Substitutions in a nanobody designed against TonB

The starting design was a 126-residue nanobody (VHH) directed at the energy transducer TonB from Pseudacidovorax, of which the sequence below may represent one domain.

Target: MKKLPAFLTLCFIFATGCATQHDTSKPTVIRSTPCPVAYPAEARANRWEGSALVSVLVESDGSVSEALIARSSGYEPLDQEALRLAKCMRYKPASDHGASRAAWMELPFKFLLAR

Starting nanobody: QVQLVESGGGLVQAGGSLRLSCAVSGRTSDIYPAGWFRQAPGKEREFVATIRWIDGSTLYADSVKGRFTISRDTAKNMVFLQMNSLKIEDTALYYCAVGPFIGFGDPSDERFYDYWGQGTQVTVSS

Residues are numbered sequentially along each chain, without an antibody numbering scheme. All structures and changes in binding described here came from computation, and none was measured.

The nanobody's CDR3 lay along the target strand spanning L107 to L112. Binder I102 formed backbone hydrogen bonds with target P108 and K110, and binder F104 with target K110 and L112. Their side chains, with that of binder F101, covered a largely hydrophobic surface including target V37, Y39, M89, F109 and F111. Binder D109, R111 and D114 formed salt bridges with target R115, E49 and K110, respectively, while CDR1 and CDR2 made contacts near target V29 and R31. Each step altered the baseline, meaning the best design up to that point.

Step 1. F104V, in CDR3, increased predicted affinity. Valine kept the backbone hydrogen bonds and the contacts with target V37, Y39 and F111, but no longer reached target A38, E81, L85 or F109. The salt bridge between binder D109 and target R115 also disappeared. Fewer contacts do not explain a gain, although a compact, β-branched residue may suit this strand-like pairing better than a bulky ring. This design became the baseline.

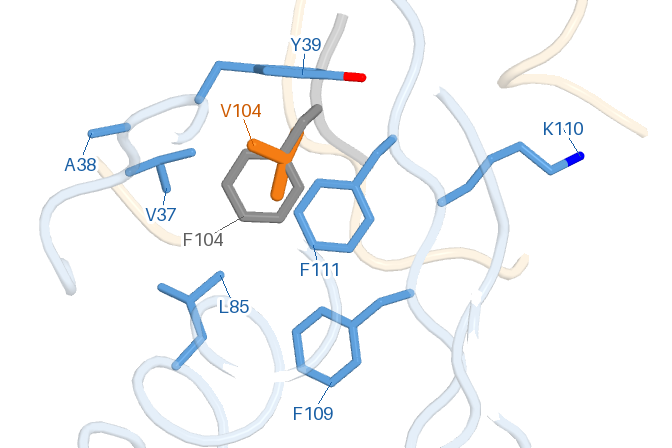
F104V near target V37, Y39, F109 and F111, with the old side chain in gray, the new one in orange and target residues in blue. The close-ups each come from a single predicted structure, whose polar contacts are dashed; the text goes by what most predictions agree on, which may be fewer bonds.

Step 2. D55E, in CDR2, scored below the baseline. Aspartate had rested against target V37, whereas the longer glutamate only grazed target R31. Binder D106 also lost contact with target A114, and binder F112 with target K110. The charge was unchanged, so the extra length probably fitted less well. D55 was retained.

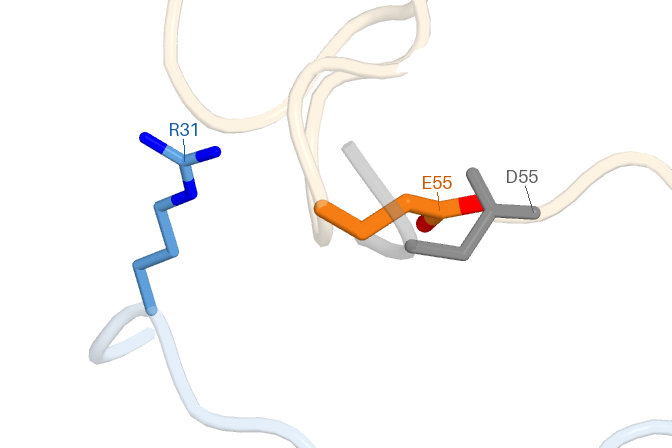
D55E near target R31, with the old binder superimposed on the new pose.

Step 3. With D106G, in CDR3, predicted affinity decreased. Glycine preserved the backbone hydrogen bond to target L112 but lost the contact with target A114, and may have made the loop more flexible. The salt bridge from binder D109 to target R115 returned, apparently without compensating. The baseline was unchanged.

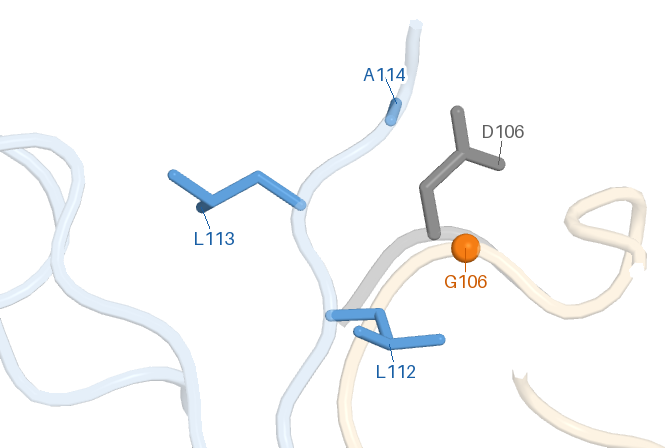
D106G beside target L112, L113 and A114.

Step 4. I102F, in CDR3, was expected to hurt binding substantially. Isoleucine had nestled among target M89, L107 and F109. Phenylalanine kept the backbone bonds and the F109 contact, but exchanged target M89 and L107 for V37 and L85, while binder F112 lost target K110. The rigid ring seemed a poorer match for this hydrophobic site than a branched aliphatic chain, and it was not kept.

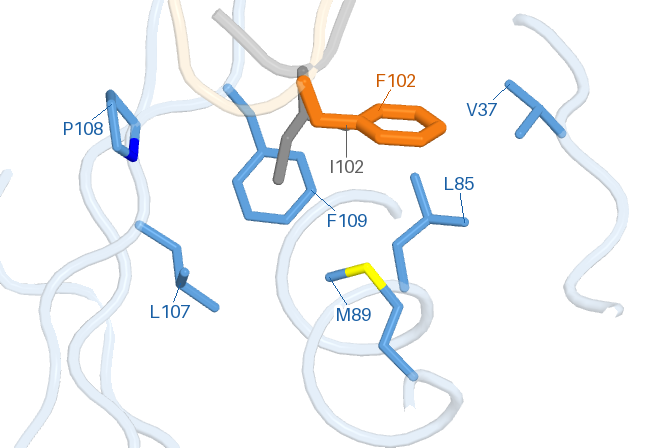
I102F among target V37, L85, M89, L107 and F109.

Step 5. R52G+G103T, in CDR2 and CDR3, scored above the baseline. Binder R52 had only brushed target V37, and glycine there made no stable contact. G103 had lightly touched target K110, and threonine lightly touched both K110 and V37. Binder W53 moved from target R31 to V37, and binder D106 lost target A114. Removing the arginine may have freed room in CDR2, and threonine may have favored an extended CDR3 backbone, but their contributions could not be separated. Both were carried forward.

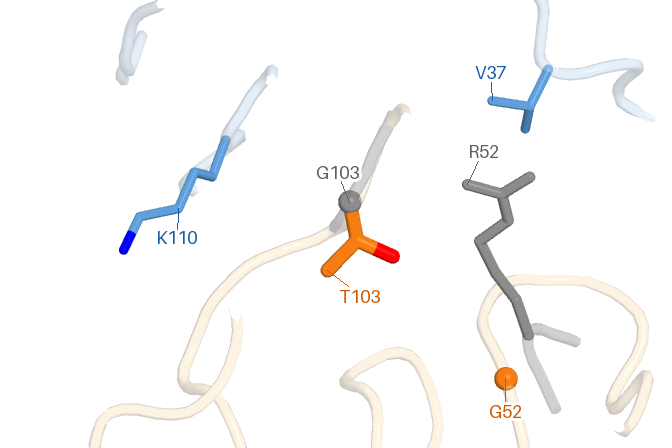
R52G+G103T, shown with target V37 and K110.

Step 6. Y32W+R111Y, in CDR1 and CDR3, sharply decreased predicted affinity. Tryptophan lost the contact that Y32 had made with target P108. Tyrosine at 111 kept the backbone hydrogen bond to target K110 but lost the salt bridge to target E49, the hydrogen bond to the L113 backbone and the contacts with L112 and R115. Binder D30 also lost its salt bridge to target R31. A neutral ring cannot replace arginine's charge pairing, though either substitution could have driven the decline. Neither was kept.

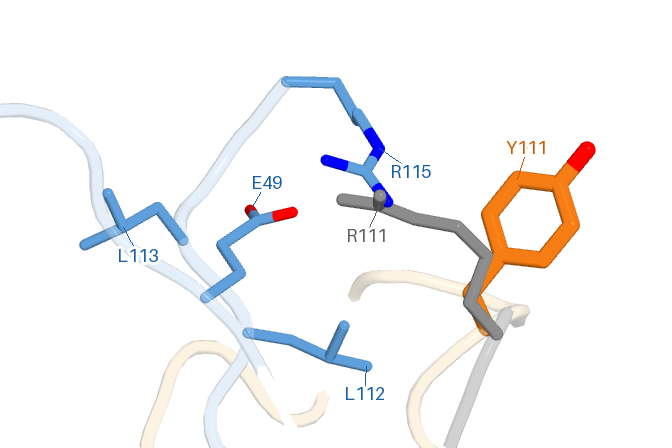
R111Y near target E49, L112, L113 and R115.

Step 7. F101G, in CDR3, lowered predicted affinity. The phenyl ring had lain against target P108 and K110, and glycine made only glancing contact with P108. Binder W53 left target V37 and gained a backbone hydrogen bond to target R31. The ring probably supplied useful nonpolar contact with the proline and the lysine's aliphatic stem, and F101 stayed.

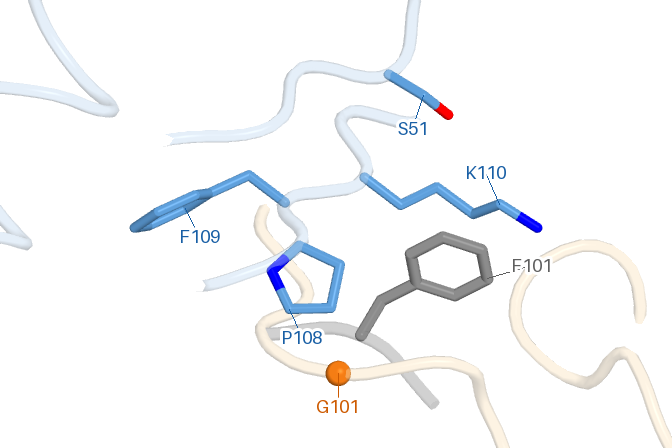
F101G beside target P108, F109 and K110.

Step 8. F101L scored far below the baseline. Although hydrophobic, leucine made no sustained contact with the target. Binder T103 settled against target K110, but binder F112 lost that residue and the salt bridge from binder D30 to target R31 broke. Together with step 7, this suggested a preference for a flat aromatic side chain, although the contacts did not show why leucine fared worse than glycine. The substitution was dropped.

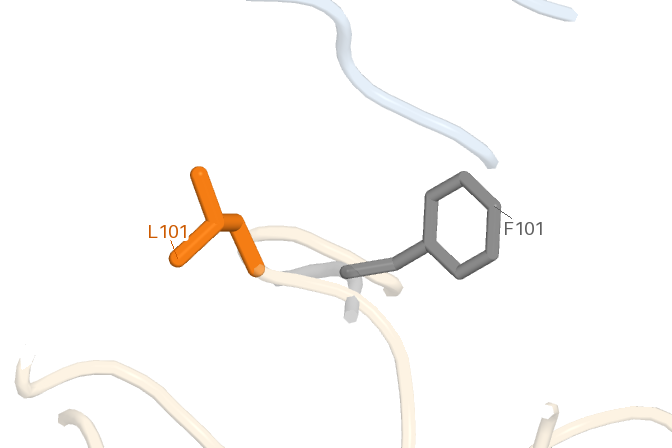
F101L, with the old binder superimposed on the new pose and no target residue near enough to draw.

Step 9. I102F, now on the baseline containing R52G+G103T, decreased predicted affinity. This time phenylalanine kept the backbone bonds and the contacts with target M89, L107 and F109, and added target V29 and P108. Elsewhere, binder W53 lost target V37. The wider contact did not explain the decline, but both tests were consistent with the site favoring isoleucine's shape over a larger ring. I102 was retained.

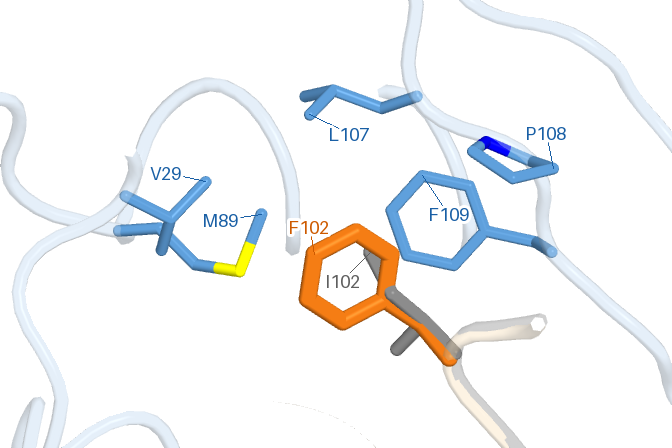
I102F among target V29, M89, L107, P108 and F109.

Step 10. For G56W, in CDR2, the model gave a large drop in affinity. Glycine had been at the margin of target R31, and tryptophan lay directly against it. However, R31 lost its salt bridge with binder D30, and binder W53 lost target V37. The bulky indole may have disturbed a loop that relied on glycine's small size or backbone freedom. It was not adopted.

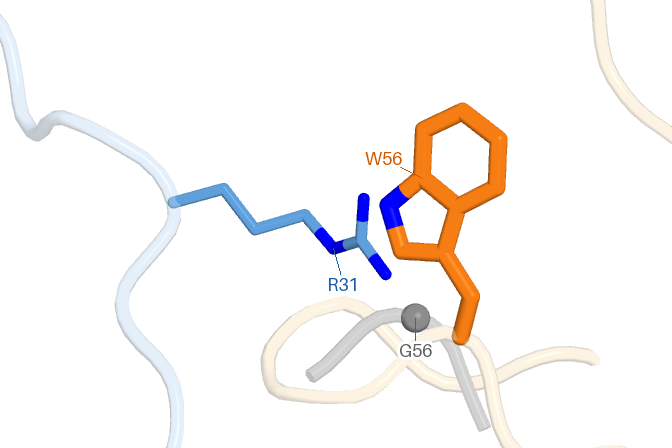
G56W next to target R31.

Step 11. I31P, in CDR1, was expected to hurt considerably. Proline touched target V29 as isoleucine had, but neighboring binder D30 lost its salt bridge to target R31, and binder W53 lost target V37. New CDR3 contacts with target L107 and K110 did not make up the difference. Proline restricts the backbone and lacks an amide hydrogen, so it may have distorted CDR1. The baseline stood.

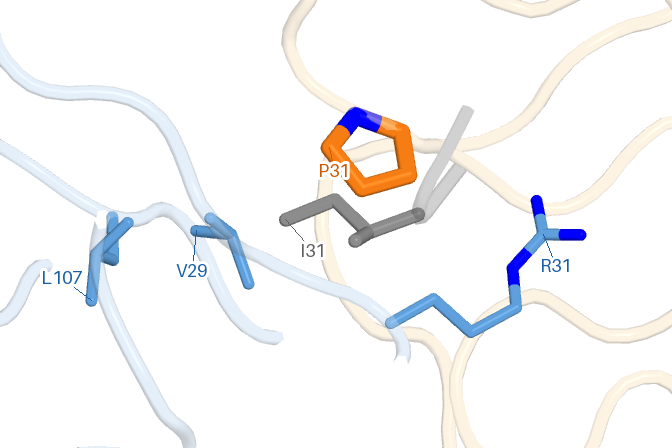
I31P near target V29, R31 and L107.

Step 12. P100V, in CDR3, raised predicted affinity. Both residues made only marginal contact with target P108. Binder D30 lost its salt bridge to target R31, and binder I31 lost target V29, so the contacts offered no explanation for the gain. Valine may have let the backbone enter the paired strand more easily. This design became the baseline, which suggested that the D30 salt bridge was dispensable.

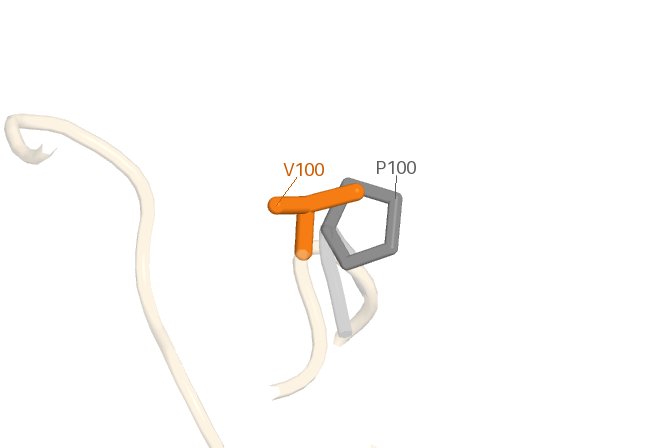
P100V, with no target residue close enough to be drawn.

Step 13. I102V scored below the baseline. Valine, one carbon shorter, preserved the backbone bonds and the contact with target F109 but no longer reached target M89 or L107. With the phenylalanine results, this pointed to a site that valine underfilled and a ring fitted poorly. Isoleucine remained.

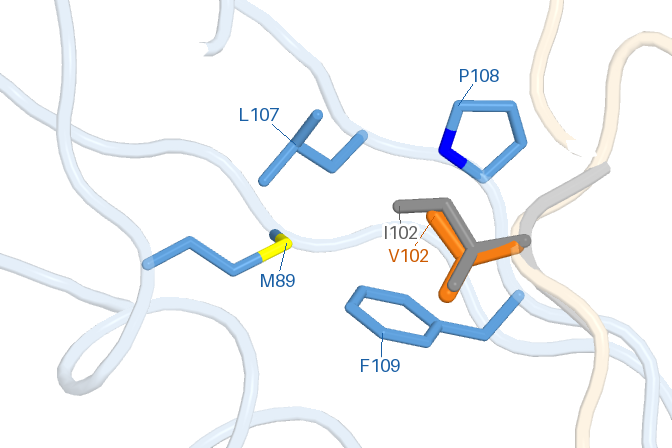
I102V beside target M89, L107, P108 and F109.

Step 14. Predicted affinity fell steeply with V104Y. Tyrosine kept the backbone bonds and the contacts with target V37 and Y39, but lost target F111. The binder's pose shifted, and its F112 came away from target K110 and L112. Since valine had also scored above phenylalanine, this site appeared to prefer a compact side chain to an aromatic one. V104 was kept.

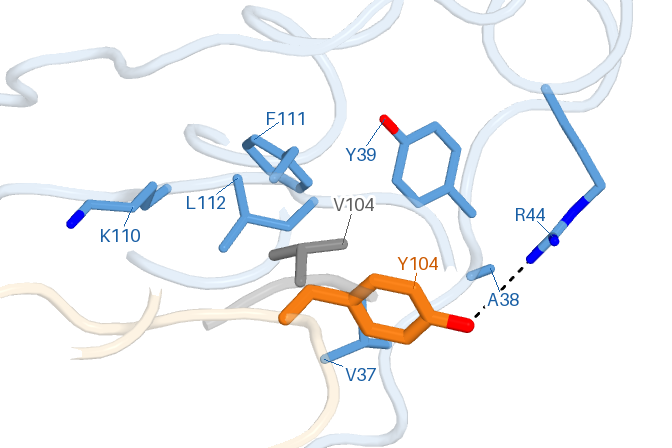
V104Y near target V37, Y39, F111 and L112.

Step 15. G105A, in CDR3, scored well below the baseline, by a large margin. Glycine had skimmed target Y39 and L112, whereas alanine pressed against L112. Binder R72 also moved away from the like-charged target R31. Neither change looked harmful, so the cause may have been a need for glycine's backbone angles or a lack of room for a methyl group. G105 stayed.

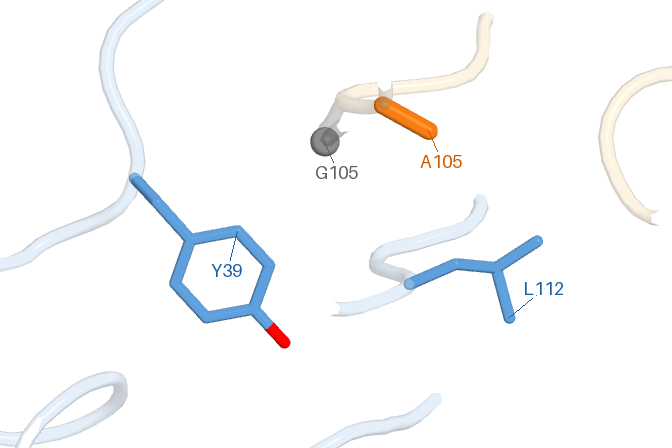
G105A near target Y39 and L112.

Step 16. F112D, in CDR3, decreased predicted affinity. Phenylalanine had covered target K110 and L112, while aspartate scarcely reached either and formed no salt bridge with the lysine. Binder D106 gained a backbone hydrogen bond with target L112, but binder R111 lost its bond to the target L113 backbone. Nonpolar coverage seemed more useful here than a complementary charge, and F112 was retained.

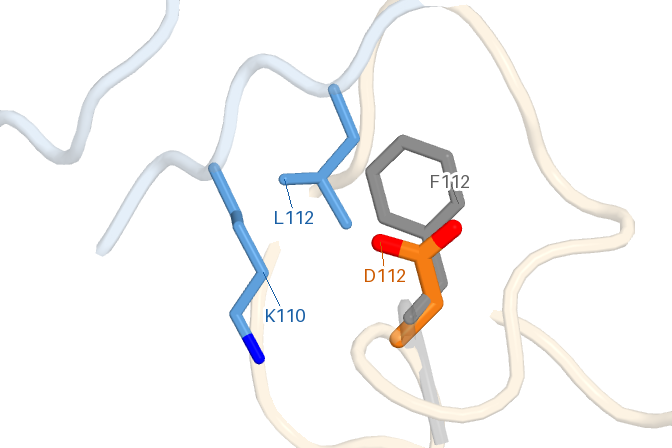
F112D beside target K110 and L112.

Step 17. Y32F+I102V was expected to hurt binding. Without its hydroxyl group, binder residue 32 left target P108 and only brushed target L107. Valine again kept its backbone bonds and target F109 while losing M89 and L107. Because I102V alone had lowered predicted affinity in step 13, it could account for the decline, and the effect of Y32F remained unresolved. Neither was carried forward.

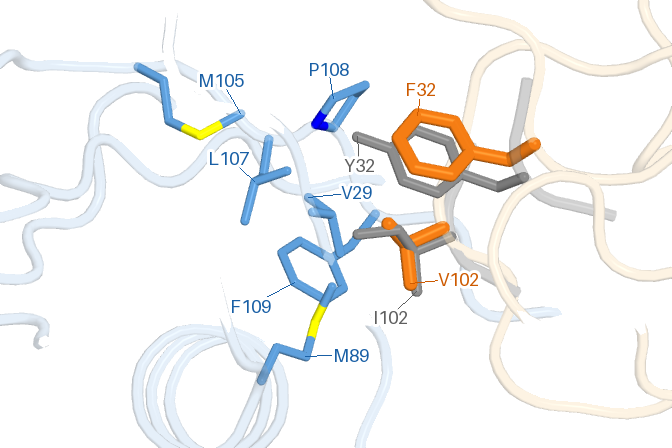
Y32F+I102V near target V29, M89, L107, P108 and F109.

The best design overall was that of step 12, carrying R52G+P100V+G103T+F104V. Its predicted affinity was far above that of the starting design, and its interface was modelled with confidence.

Final nanobody: QVQLVESGGGLVQAGGSLRLSCAVSGRTSDIYPAGWFRQAPGKEREFVATIGWIDGSTLYADSVKGRFTISRDTAKNMVFLQMNSLKIEDTALYYCAVGVFITVGDPSDERFYDYWGQGTQVTVSS

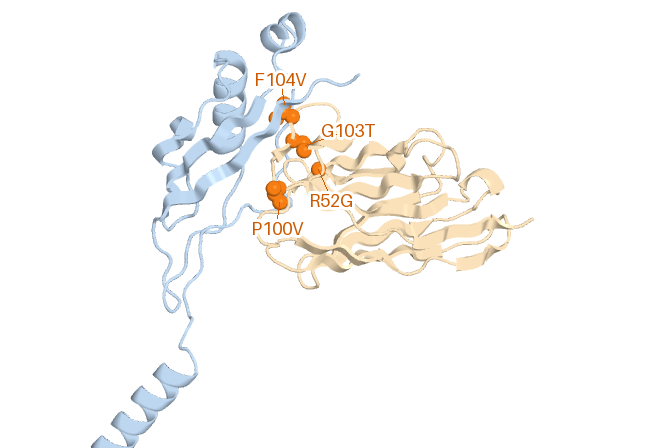
The final complex, with the target in pale blue, the binder in pale orange and the side chains that differ from the start as orange spheres.

For this target, the predictions favored a CDR3 that paired its backbone with target P108, K110 and L112 through binder positions 102 and 104, with closely fitted side chains. Isoleucine suited position 102, against target M89, L107 and F109, and compact valine suited position 104, against target V37, Y39 and F111. Phenylalanine was preferred at binder 101 and 112, where it covered target P108, K110 and L112. Valine scored above proline at 100, and G52 with T103 was favored as a pair. The best design also kept binder Y32 against target P108 and the salt bridges from binder R111 to target E49 and from binder D114 to target K110, although their individual contributions were not isolated.

The predictions disfavored aromatic rings at binder 102 and 104, a shorter chain at 102, loss of the rings at 101 and 112, and the tested replacements of G56 and G105. Proline at 31, glutamate at 55 and glycine at 106 were also expected to hurt. Additional contacts alone were a poor guide, and fit along the target strand appeared to matter more.